Scientist: The site is mostly helical surface, with leucines, valine and phenylalanine lying among polar and charged side chains. How does a small binder cover the greasy parts without burying a charge that has no partner? The target is a carboxymuconolactone decarboxylase family protein from Streptomyces, and the binder is a 69-residue minibinder.

Target sequence: MSGNLSARTAAAVALLKESPETLDGFLKLSAIFESTTLDPHSRETVILTVAERSQCHLCVDMHEGKMAALGPAPDPERLAAVRAFTLRVLAASGAVSDEDLADFAKAGYTRRNALEVVLGVGTYTLSTFANRLTRAA

Starting binder: LSITDEQVDEIVEVVREVGFKGSRDELRRAVRLAFDPDLDENDPRVQRLARRTFALMDFLGGLLYLPNQ

Colleague: Every structure here is computed, and every verdict on binding comes from a prediction rather than a measurement. The binder meets the target with helix 1, helix 3 and the loop that follows. We compare each variant with the incumbent, the best design so far.

Scientist: What does V14F/E17K do in helix 1?

Colleague: It is predicted to impair binding. V14 touches the target's V13, and phenylalanine reaches L16 as well. But E17 gives up its contact with V13 and its salt bridge to the target's K17, and the new lysine finds no lasting partner. The charge reversal is a plausible cause, though the two mutations aren't separated.

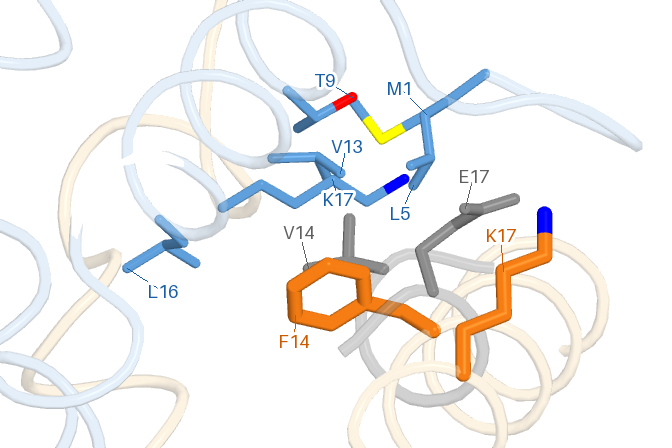
V14F/E17K near target V13, L16 and K17, with old side chains gray, new ones orange and target residues blue. Here and below, any dashes link polar atoms that lie close in one sampled model; some don't hold up in repeat predictions, and the text doesn't count them.

Scientist: And F59A, in helix 3?

Colleague: Predicted affinity decreases, and the model can no longer place the binder reliably. F59 sits among the target's L16, T22, L23, F26, L126, S127 and A130, with a backbone hydrogen bond to N131. A methyl group presumably leaves that largely hydrophobic pocket unfilled.

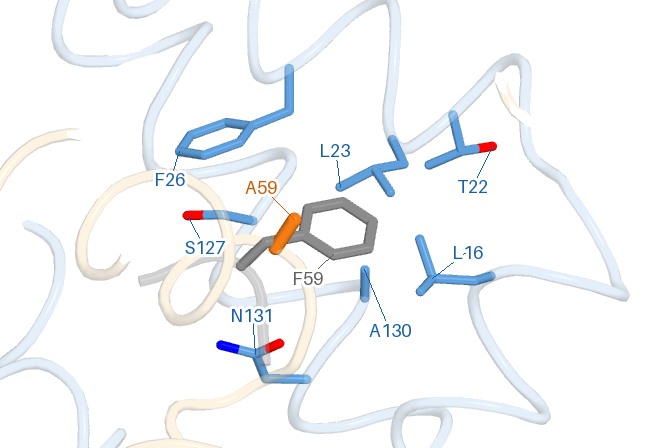
F59A with target L16, T22, L23, F26 and A130.

Scientist: What about L60K, next door?

Colleague: It ranks about level. Like leucine, lysine touches the target's L16, and it adds contact with A136 and a hydrogen bond to T134. Its carbon chain may stand in for leucine while its charged tip finds a polar partner. We keep the starting design.

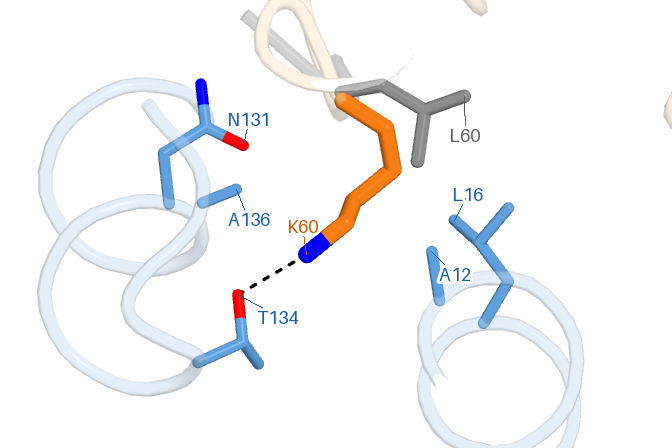
L60K with target L16, T134 and A136.

Scientist: How does F59W compare?

Colleague: Predicted affinity is essentially unchanged. Tryptophan keeps phenylalanine's pocket contacts and the backbone bond to the target's N131, while the binder's L56 loses L23. The pocket seems to accept a larger ring without rewarding it, so F59 stays.

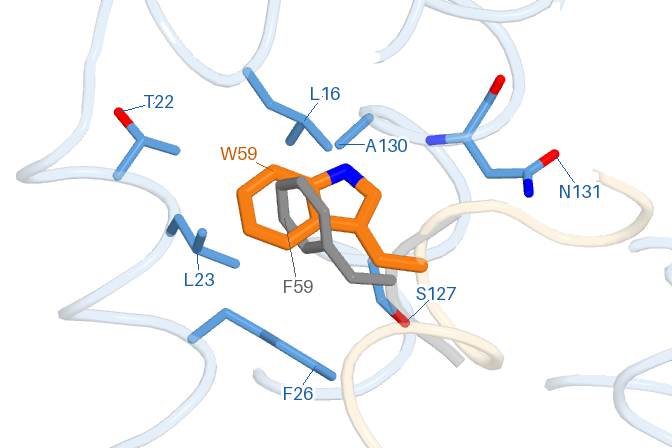
F59W with target L16, L23, F26 and N131.

Scientist: And D38N, in a loop?

Colleague: The ranking hardly moves. Aspartate and asparagine both just graze the target's A69, so the charge seems to matter little here. The incumbent stands.

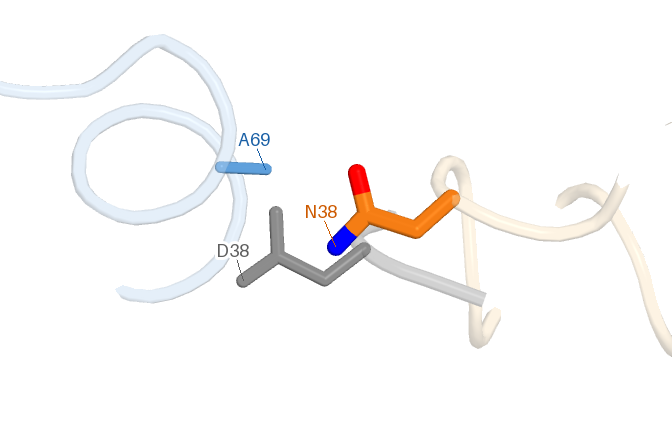
D38N beside target A69.

Scientist: What happens with V15P/M57Q/L63A, spread over helix 1, helix 3 and the following loop?

Colleague: That variant is predicted to improve binding, and it becomes the incumbent. Position 15 has no persistent target contact either way, and Q57 lies against the target's M62 as methionine does. L63 touches A12 and A136 and makes a backbone hydrogen bond to R8, whereas alanine only brushes R8 and T9. The binder's D58 gains a backbone bond to N131. These contacts don't clearly explain the gain, and no single mutation can take credit.

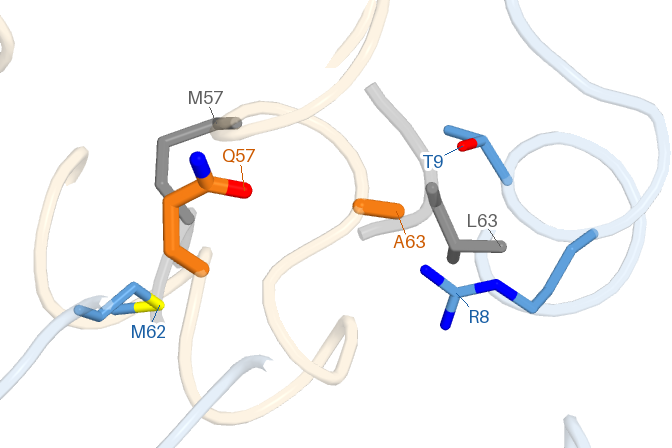
L63A and M57Q near target R8, T9 and M62, with the old binder laid onto the new pose.

Scientist: From there, what does L56V do in helix 3?

Colleague: It ranks higher, so we carry it forward. Leucine contacts the target's L23, while the shorter, branched valine contacts L16. In helix 1, E10 gains a hydrogen bond to the target's S6 and E17 a backbone bond to K17, although F59 loses S127. A smaller side chain may let the helices settle more favorably.

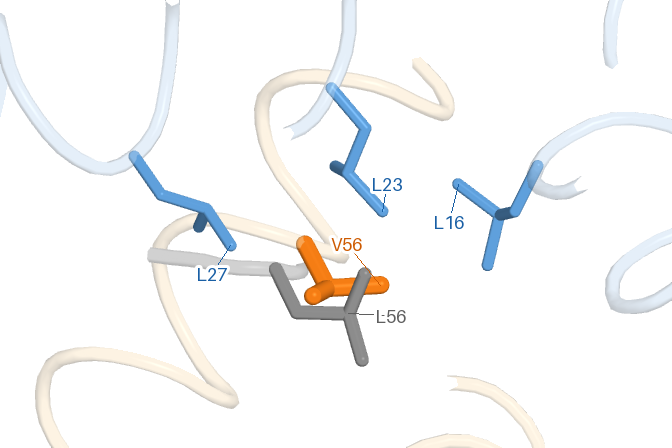
L56V with target L16, L23 and L27.

Scientist: And G61A, just past helix 3?

Colleague: It is expected to reduce affinity sharply. Glycine skims the target's C56, L58, C59 and N131. Alanine rests against L58, and the binder's E17 loses its backbone bond. Perhaps the loop needs backbone angles that favor glycine, or has little room for a methyl group.

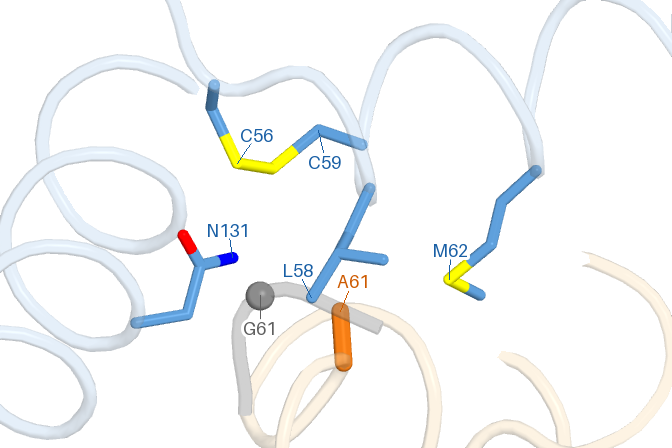
G61A with target C56, L58, C59 and N131.

Scientist: What about E10L/A63L/L64I?

Colleague: By the model, that is far less likely to bind. E10 hydrogen-bonds to the target's S6 and T9, which a leucine side chain cannot do. Position 63 trades the target's A137 for A12, and isoleucine at 64 loses leucine's contact with R8. D58 also loses the target's Y124. Leaving those hydroxyls unpartnered may be costly, but the blame can't be apportioned.

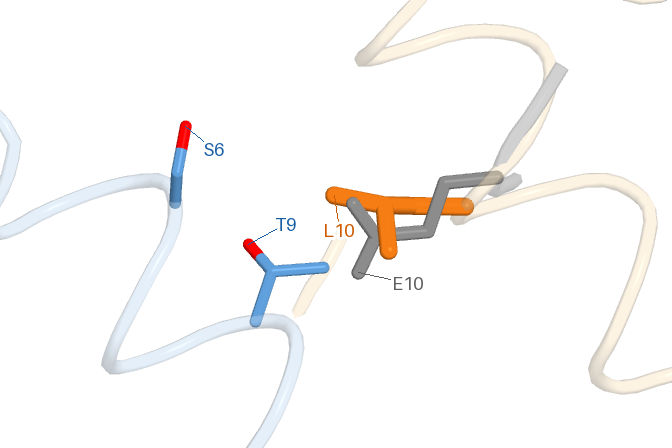
E10L near target S6 and T9, with the old binder laid onto the new pose.

Scientist: How does E13S/V56L/F59L fare?

Colleague: It ranks lower. E13 is marginal to the interface, and serine gains a hydrogen bond to the target's S2. Leucine at 56 only grazes L16 and L23. L59 keeps L16, L23 and F26 and adds S127, but loses T22, L126 and A130. Poorer pocket filling and the reversal of L56V could both contribute.

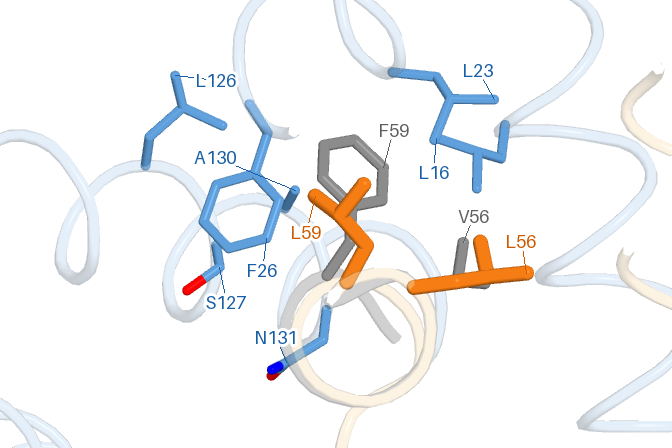
F59L and V56L with target L16, L23, F26, L126 and A130.

Scientist: And E13S/V18F, both in helix 1?

Colleague: Predicted affinity decreases steeply. This time S13 has no stable partner. V18 touches the target's L16 and L23, while phenylalanine lies across V13, L16 and K17. The binder's V56 loses L16, and F20 loses L27. The ring may disturb its neighbors' packing, although it isn't tested alone.

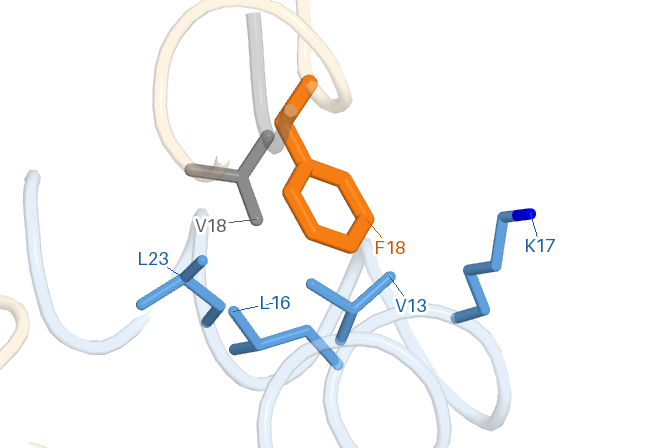
V18F with target V13, L16, K17 and L23.

Scientist: What does E10Q/A55I/L64N give?

Colleague: It ranks far lower, and the predicted arrangement is too uncertain to read new contacts from. In the incumbent, E10 bonds to the target's S6 and T9, A55 sits lightly by F26, L27 and S30, and L64 touches R8. Lost charge, added bulk or lost hydrophobic contact could each be responsible.

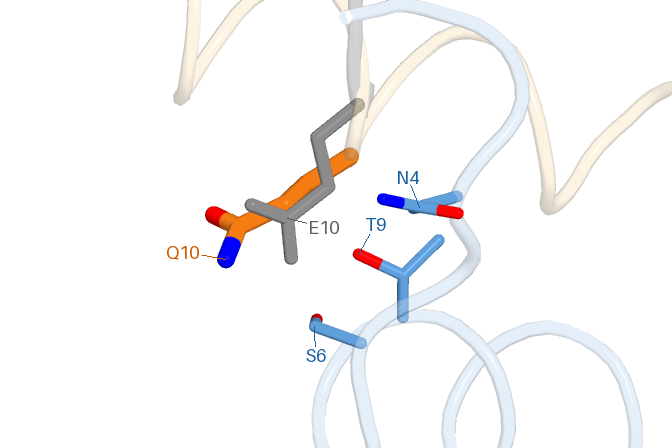
E10Q near target N4, S6 and T9, with the variant laid onto the earlier design's pose.

Scientist: And V56I/L60Y/A63E?

Colleague: It is predicted to impair binding severely. Isoleucine keeps valine's contact with the target's L16. Tyrosine at 60 moves from A12 and L16 to L15 and T134, and position 63 swaps contact with A137 for a salt bridge to R8. D58 loses Y124. Whichever mutation does the damage, the new ion pair doesn't offset it.

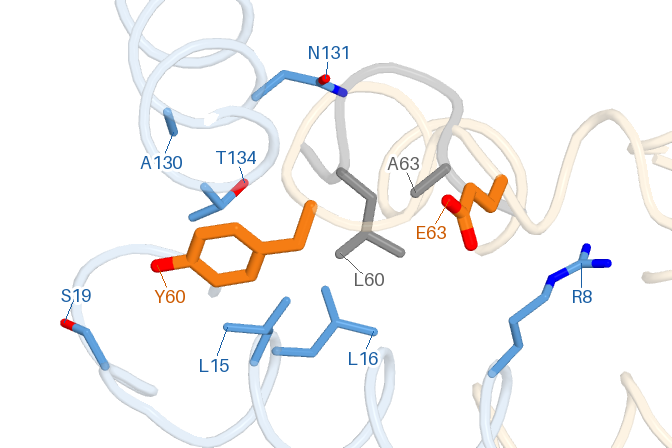
L60Y and A63E with target R8, L15, L16 and T134.

Scientist: What about D38N/Q47R, pairing the loop mutation with one in helix 3?

Colleague: Predicted affinity increases, making this the incumbent. Position 38 still only skims the target's A69, and neither glutamine nor arginine at 47 holds a target contact. F59 gains the target's L15, while E17 loses its backbone bond. D38N alone is neutral on the starting design, which hints at Q47R or the combination, but the direct contacts offer no explanation.

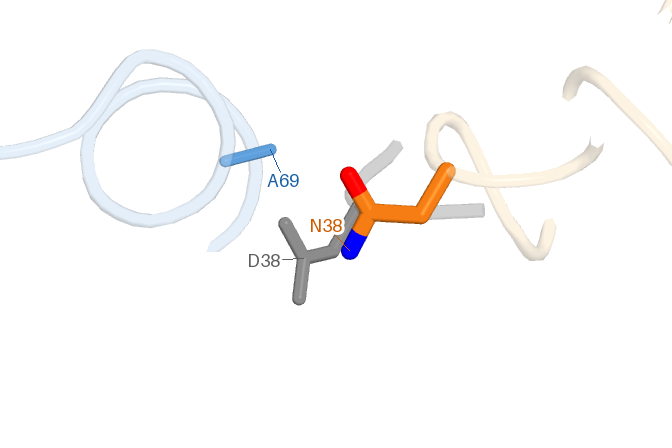
The D38N mutation with target A69.

Scientist: And E17D, in helix 1?

Colleague: That is expected to reduce affinity greatly. Glutamate lies against the target's V13 and forms a salt bridge with K17, while aspartate, one carbon shorter, scarcely reaches either. The binder's R51 also loses E34, and V56 loses L16, despite some new contacts elsewhere. Reach appears to matter as well as charge.

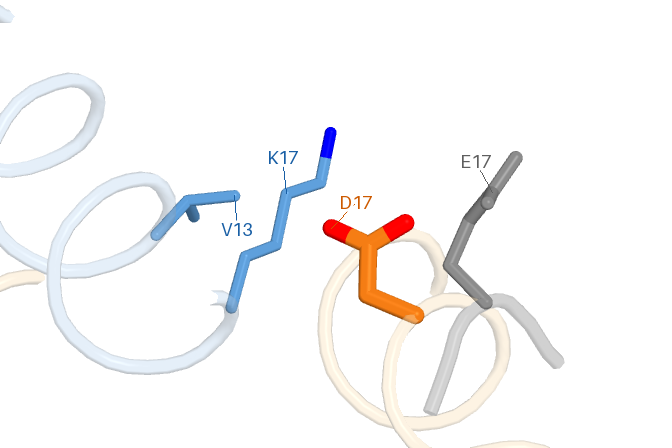
E17D with target V13 and K17.

Scientist: How does L60A/Y65R come out?

Colleague: The model makes it much less likely to bind. L60 covers the target's A12, L15 and L16, and alanine retains only L16. Y65 rests on the target's D61 and M62, whereas arginine ends up against R8, positive beside positive. Lost packing and repulsion are both plausible causes.

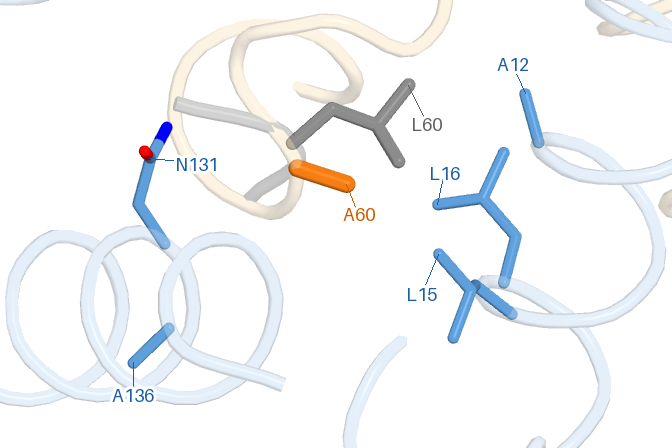
L60A with target A12, L15 and L16.

Scientist: Which design is best overall?

Colleague: The one carrying V15P/D38N/Q47R/L56V/M57Q/L63A. It ranks far above the start, and its interface is predicted with confidence.

Final binder: LSITDEQVDEIVEVPREVGFKGSRDELRRAVRLAFDPNLDENDPRVRRLARRTFAVQDFLGGALYLPNQ

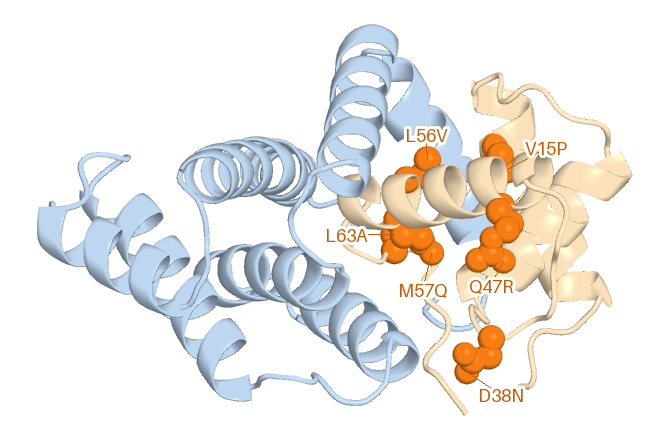
The whole final complex, with the target pale blue, the binder pale orange and the side chains that differ from the start as orange spheres.

Scientist: So what does this target want from a binder?

Colleague: The predictions favor an aromatic side chain at binder position 59, phenylalanine or tryptophan, in the pocket around the target's L16, L23 and F26. Nearby, they favor valine at 56, glycine at 61, and a chain at 60 that reaches L16 and its surroundings, as leucine and lysine do. Valine at 18 also fits, though that evidence comes from a combined variant.

On the polar side, they favor glutamate at 17, long enough to pair with the target's K17, and less certainly glutamate at 10 for S6. The binder's F54 and D58 meet the target's H63, R51 pairs with E34, and Y65 lies on D61 and M62, but none is tested alone.

By these predictions, avoid emptying the pocket at 59, adding a side chain at 61, or shortening the acid at 17. Be wary too of reversing that charge, of rings at 18 or 60, and of a positive charge beside the target's R8.